# Side-chain swaps in a minibinder against a DUF177 domain-containing protein

The target is a DUF177 domain-containing protein from Halobacteroidaceae.

Target sequence: MNIKVNVESIKENLGTNLKQEFDVFLEDMLIQGREISFENPAKFDVTIINSSEEYIVMAHVKLRAILPCSRCLEEFSMNLEFDFNFELSKDEVVDDEISVGEGLLKELRLAFPMQAVCDEQCKGLCPSCGKNLNQEDCDCFMHKVDPRLAKLQKLLKEDE

Starting binder sequence: SDIDELIRAAMIMVRARNRERLLRLFRAFSADNLYRVYEQSPARGDDRRFMGRGIAEVLEENAQ

Co-folded model of the target and the binder:
């Protein structure tokens, strides 16, 4: 991804900074085996400080991703917001431009949780029949119980 | 503000205990701004001592 910031406005003045905002259009990605799409654009804010011998890059990213819930598999949207930073020697700067796109992609891949749920109270899928328990009930729980235990439990409730 | 950005950058270097980069950053700023960073930063305890030593070193360099 080619995102570059021109530092010409600050290169002659130590201690100055610049800020630049980008609208970034993200393509669909495969992250941790999940197909991720995005509600584009992502917001990408960059601050660059002219330090002695180097530039300090500080970035902030806000985006909204669409992915399957880890429990019920329904697609849902989640907000992601994260920071990253790096330093670049002034000797390594070419054409007064600093590339920030690779850092964005690296940190984006790291920002996703291993388990993403549509709701903390998501009931998920029935392990026996696959019904989405958030939308309907199923009686598979009763069929999974050992018939001898189910019979005993029934008798215990009736003696109350 | 510019001072807020300097504080943010300084705290990155302080938390990493990166003395060399902290000094490079501080050499880019005036003594007045360095004193403001010391006074306004969230650094406490050992973080504040580390930051203060960096500021003092740069101010001593500039006095020579």

All structures and outcomes here are computed predictions, and none has been measured in an experiment.

## The binder's contacts around target I49 and I56

The first candidate, L25Y, leaves the binder much weaker in the prediction than the starting sequence, which remains the working design. Binder L25, on helix 2, rests against target I56 and makes a backbone hydrogen bond with target S51. With tyrosine there, no reliable bound structure emerges, so the new contacts are unknown. A large ring with a polar tip may simply be a poor substitute for a compact hydrocarbon next to an isoleucine.

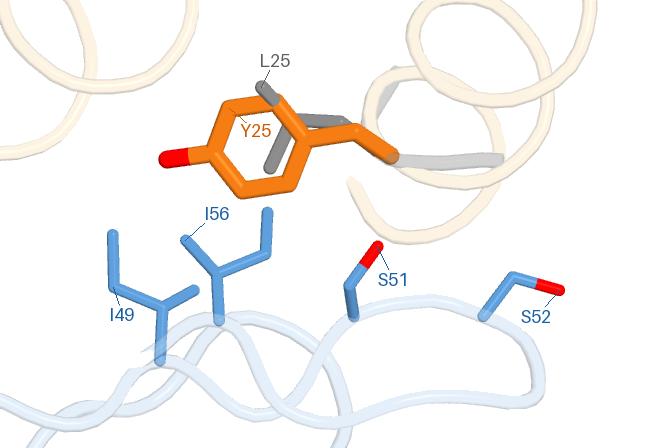
L25Y laid onto the earlier design's pose, with the old side chain in gray, the new one in orange, and target I49, S51, S52 and I56 in blue. Dashes in these pictures mark polar contacts in a single prediction; the text counts only contacts that most of the models share.

Next is M13I, and this candidate is predicted to bind far more weakly than the working design. Binder M13 reaches from helix 1 to target I56 and E87, whereas the isoleucine version cannot be placed with confidence. Both residues are hydrophobic, so shape is the likelier issue: isoleucine is shorter and branches right beside the backbone, which could keep it from spanning the same gap.

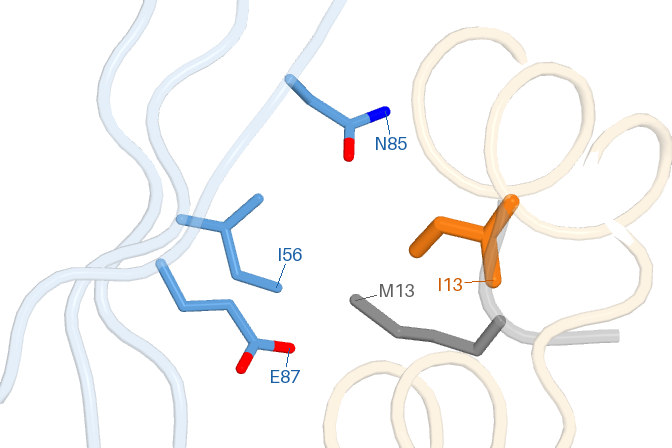
M13I beside target I56, N85 and E87.

Versus the working design, F29H is expected to bind much worse. Binder F29, in the loop after helix 2, lies over target G15 and I49, and the histidine candidate has no dependable pose. Glycine has no side chain and leaves a flat spot on a strand that a phenyl ring can cover. Histidine is flat too, but smaller and more polar, which probably suits this patch less well.

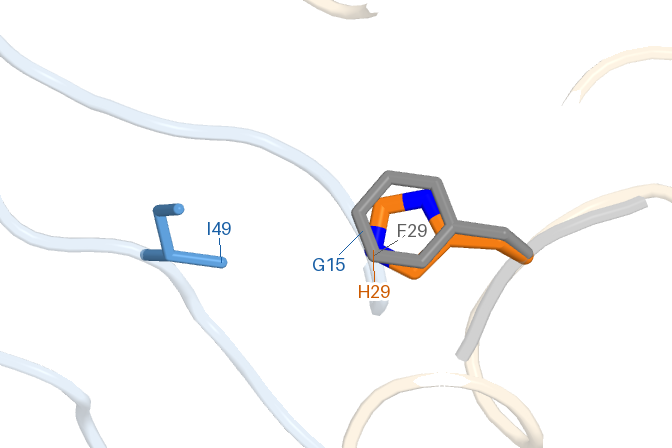
F29H overlaid on the earlier design's pose, with target G15 and I49.

With F29V at the same position, the result is a looser predicted binder than the working design, though the drop is smaller than with histidine. The bound arrangement is again uncertain. One reading is that valine keeps the nonpolar character that suits target I49 but lacks the area to cover target G15 as well.

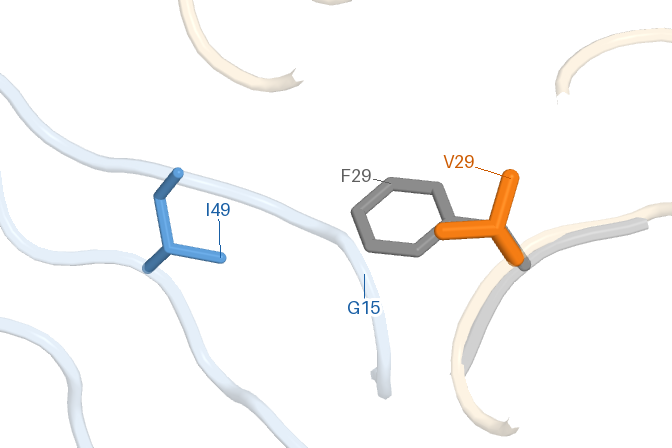
F29V next to target G15 and I49.

Back on helix 2, L25H leaves the binder far weaker in its computed affinity. No trustworthy complex shows what replaces leucine's contacts with target I56 and S51. Histidine is smaller than tyrosine, but it would also bring a rigid ring and polar atoms to a hydrophobic contact.

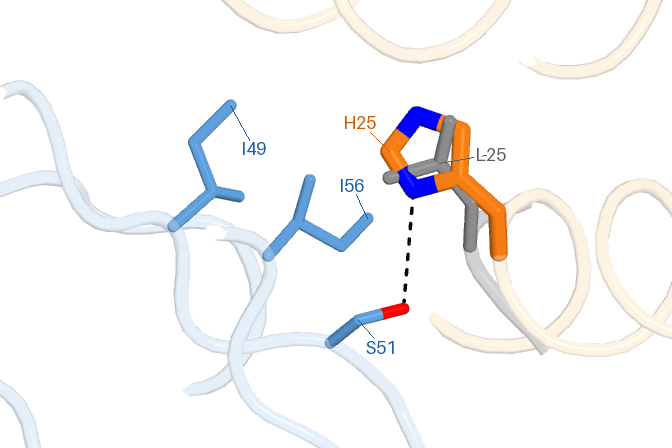
L25H among target I49, S51 and I56.

The next candidate carries L25Q and is modelled as binding much more weakly than the working design. It too has no well-defined position on the target. Glutamine is flexible and close to leucine in size, so ring bulk cannot be the whole story here. Tyrosine, histidine and glutamine all carry polar groups, which suggests that target I56 needs a nonpolar partner at this spot.

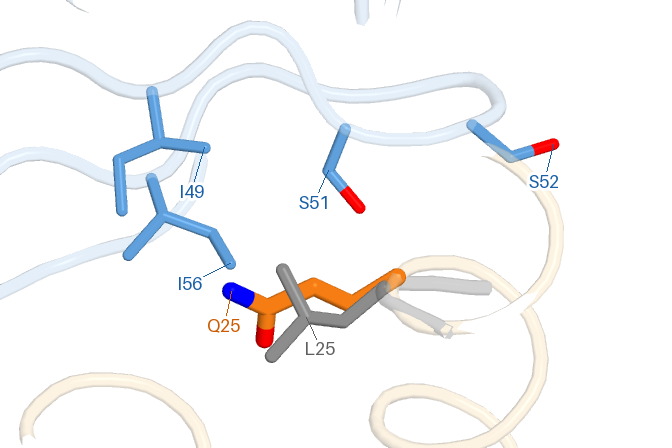
L25Q set on the earlier design's pose, with target I49, S51, S52 and I56.

## Helix 2 and the target's S51 to E54 turn

Compared with the working design, A28Y is predicted to bind far worse. The methyl group of binder A28 sits against target L14 and S51. Where tyrosine would go is unresolved, but the simplest inference is that helix 2 comes too close to the target here to admit a ring.

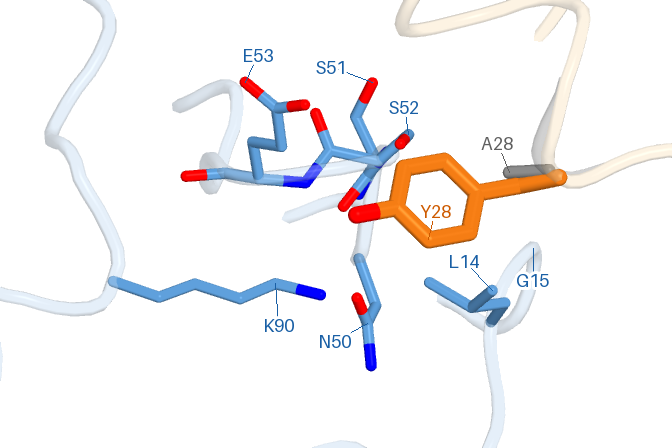
A28Y superimposed on the earlier design's pose, near target L14, G15 and N50 through E53.

The swap under test is now R24L, and it gives a tighter predicted binder than the working design. Binder R24 forms salt bridges with target E53 and E54, touches target S52, and has backbone hydrogen bonds with target S51 and S52. Leucine gives up both salt bridges but keeps the rest, adds further backbone hydrogen bonding with target S52, and leans against target E53.

Salt bridges near solvent often contribute little, because the charges must shed water and a long side chain must give up its freedom. A closer fit against the turn plausibly outweighs them here. R24L joins the working design.

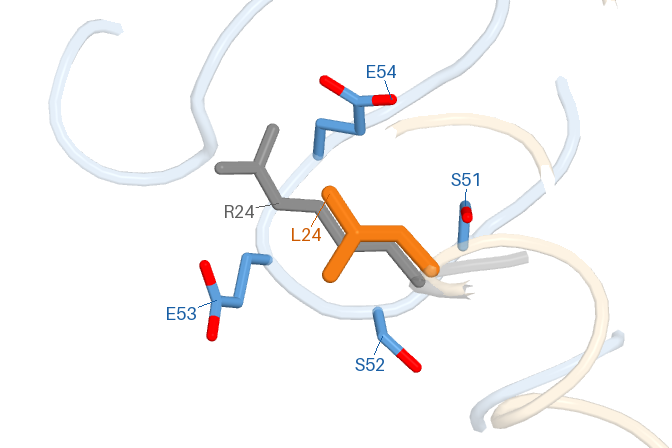
R24L alongside target S51, S52, E53 and E54.

## Helix 1 over target M58 and E87

R8Y leaves the binder much weaker, by prediction, than the updated working design. There, binder R8 hydrogen bonds to target T47 and lies along target M58, while the tyrosine candidate yields no credible complex. Arginine can lay its flexible stem against methionine and offer its tip to a hydroxyl, and a stiff ring may be unable to do both.

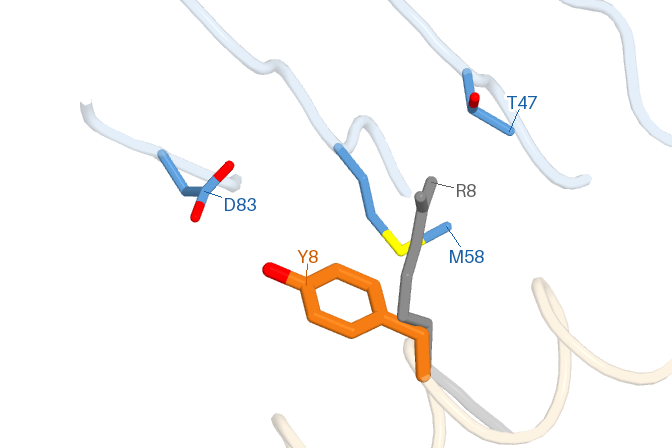
R8Y placed on the earlier design's pose, with target T47, M58 and D83.

Then comes M13Y, and this candidate is computed to bind far more strongly than the working design. Like methionine, binder Y13 touches target I56 and E87, but it also hydrogen bonds to that glutamate. The ring seems to preserve the hydrophobic contact while delivering a hydroxyl to the carboxylate. That fits the idea that isoleucine lacks the reach for this position. M13Y is carried forward with R24L.

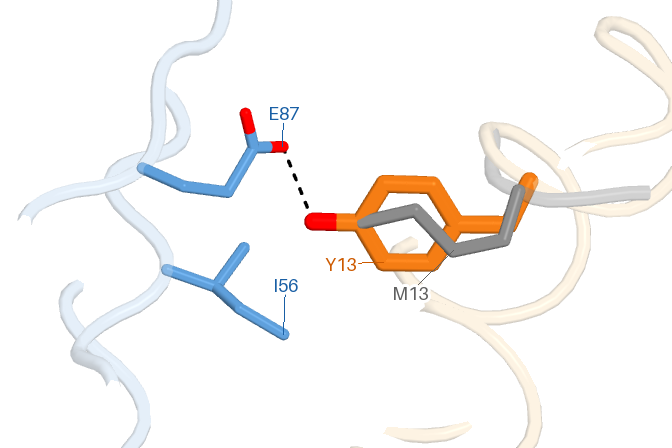
M13Y with target I56 and E87.

Against this working design, A9Q is expected to bind much worse. Binder A9 sits directly against target M58, and the glutamine version cannot be positioned reliably. An alanine at an interface often marks a point of close approach. A longer, polar side chain would probably push helix 1 off the target's strands or bury an amide without a partner.

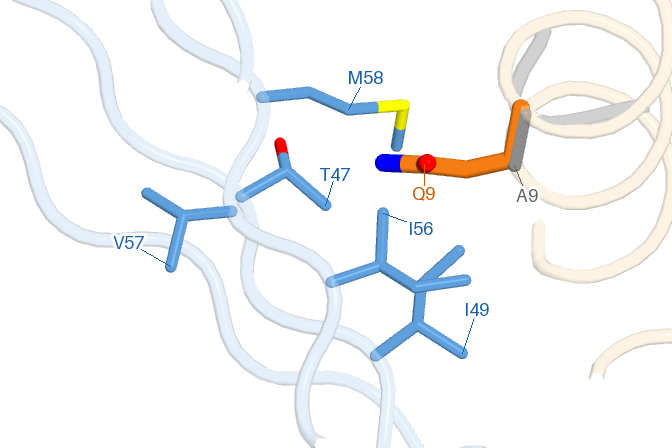
A9Q mapped onto the earlier design's pose, near target T47, I49, I56 and M58.

## The binder's contacts along target L14 to K19

The candidate with A28V, on helix 2, comes out as a far looser predicted binder than the working design. Valine keeps alanine's contacts with target L14 and S51 and adds target G15 and S52, but the rest of the helix pays for it. Binder R21 no longer nestles against target E54, binder L24 loses its backbone-to-backbone hydrogen bond with target S52, and binder L25 loses its backbone hydrogen bond with target S51.

The extra bulk appears to wedge helix 2 out of place, in line with the A28Y result. A residue can gain contacts of its own while the interface as a whole suffers.

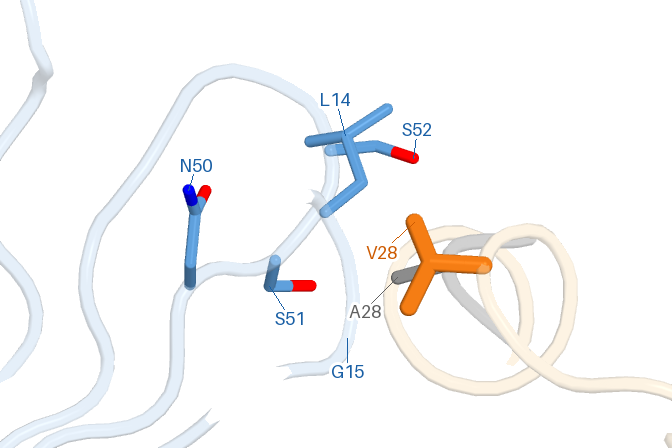
A28V amid target L14, G15, N50, S51 and S52.

D2H leaves the binder far weaker in the modelling. Binder D2, at the start of helix 1, hydrogen bonds to target N17, and the histidine candidate has no clear binding mode. Aspartate is a good acceptor for an amide, and its negative charge tends to stabilize a helix's N-terminus. Either could matter, though this contact alone does not explain so large a drop.

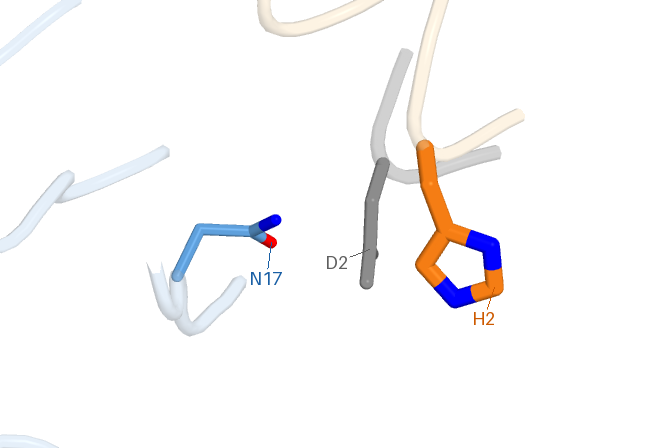
D2H laid over the earlier design's pose, beside target N17.

A turn further along helix 1 is E5V, and this candidate is predicted to bind more strongly than the working design. Binder E5 touches target K19 and T47 and forms a salt bridge with the lysine. Valine lets go of that lysine and settles against target N17, T47 and I49, while binder L25 also gains contact with target I49.

Both helices now meet the same target isoleucine, and this joined hydrophobic patch is probably worth more than the charge pair. E5V enters the working design beside M13Y and R24L.

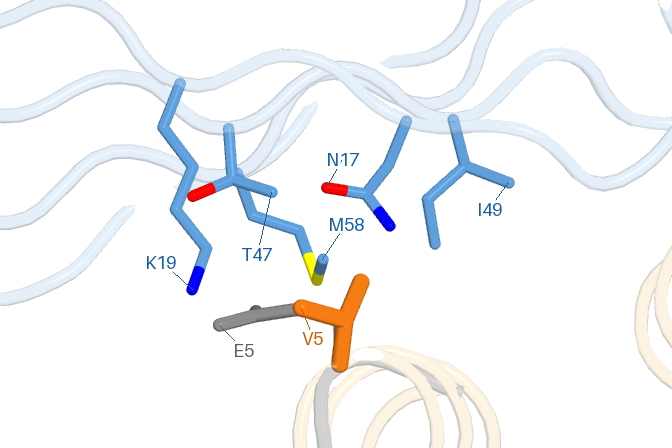
E5V with target N17, K19, T47, I49 and M58.

## Binder positions 24 and 12

Versus the working design, L24E is computed to bind much worse. Glutamate retains backbone hydrogen bonds with target S51 and S52, still touches target E53, and even adds a hydrogen bond to that residue's backbone. However, it loses leucine's snug contact and backbone-to-backbone bond with target S52, and it puts a negative charge near target E54.

Elsewhere, binder R21 stops packing against target E54, and binder L25 loses its backbone hydrogen bond with target S51. Repulsion from this acidic turn is the likely cause, and leucine stays.

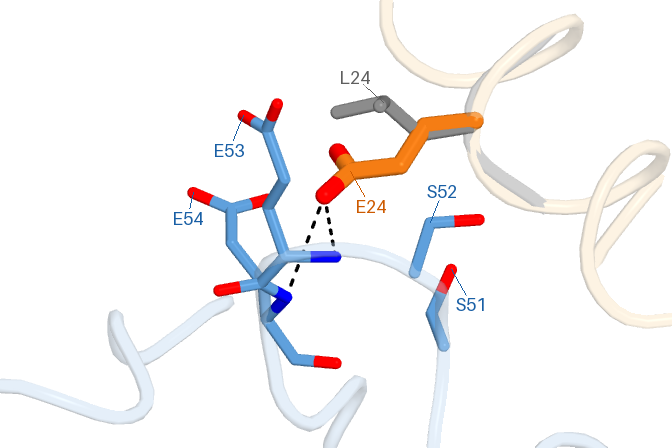
L24E facing target S51, S52, E53 and E54.

With I12A on helix 1, the resulting binder is predicted to hold the target more loosely than the working design. Binder I12 fits against target M58 and N85, whereas alanine only grazes the asparagine. The loss presumably reflects missing hydrophobic cover over the methionine, so isoleucine is kept.

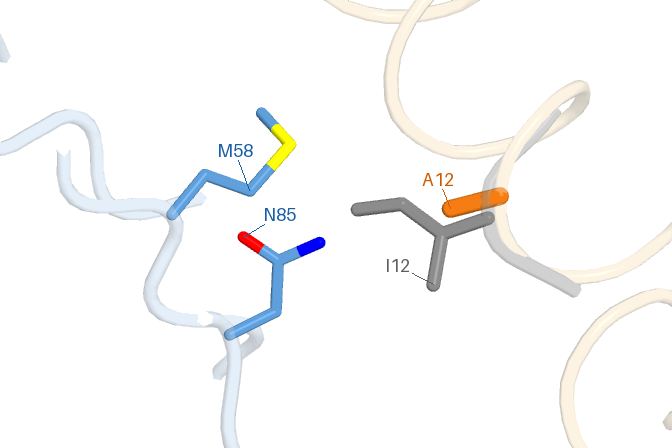
I12A opposite target M58 and N85.

## The whole interface

The best design overall is E5V/M13Y/R24L. It is predicted to bind far better than the starting sequence, and its interface is modelled with confidence.

Final binder sequence: SDIDVLIRAAMIYVRARNRERLLLLFRAFSADNLYRVYEQSPARGDDRRFMGRGIAEVLEENAQ

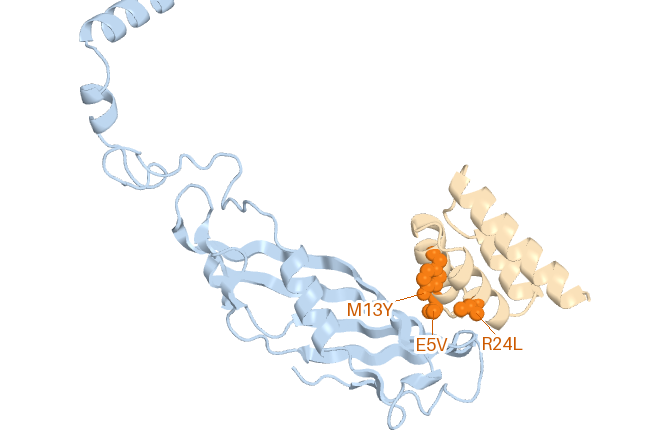
The final complex, with the target in pale blue, the binder in pale orange, and the E5V/M13Y/R24L side chains as orange spheres.

The predictions favor a binder that covers target I49, I56 and M58 with well-fitted nonpolar side chains: valine at binder position 5, isoleucine at 12, leucine at 25 and phenylalanine at 29. At binder position 13 they favor tyrosine, which combines hydrophobic contact with a hydrogen bond to target E87. At position 24 they prefer leucine to either charged residue tried, and at positions 9 and 28 alanine beats each larger replacement.

Among the polar contacts, they support keeping binder D2 for target N17 and binder R8 along target M58. Binder R21 forms salt bridges with target E54 and E87, but no candidate tests it.

The things to avoid, on these predictions, are polar groups at binder positions 25 and 29, added bulk at 9 and 28, shorter side chains at 12, 13 and 29, the ring substitutions tried at 2 and 8, and negative charge beside target E54. A salt bridge need not be preserved for its own sake, since at both 5 and 24 the predictions favor a close nonpolar fit in its place.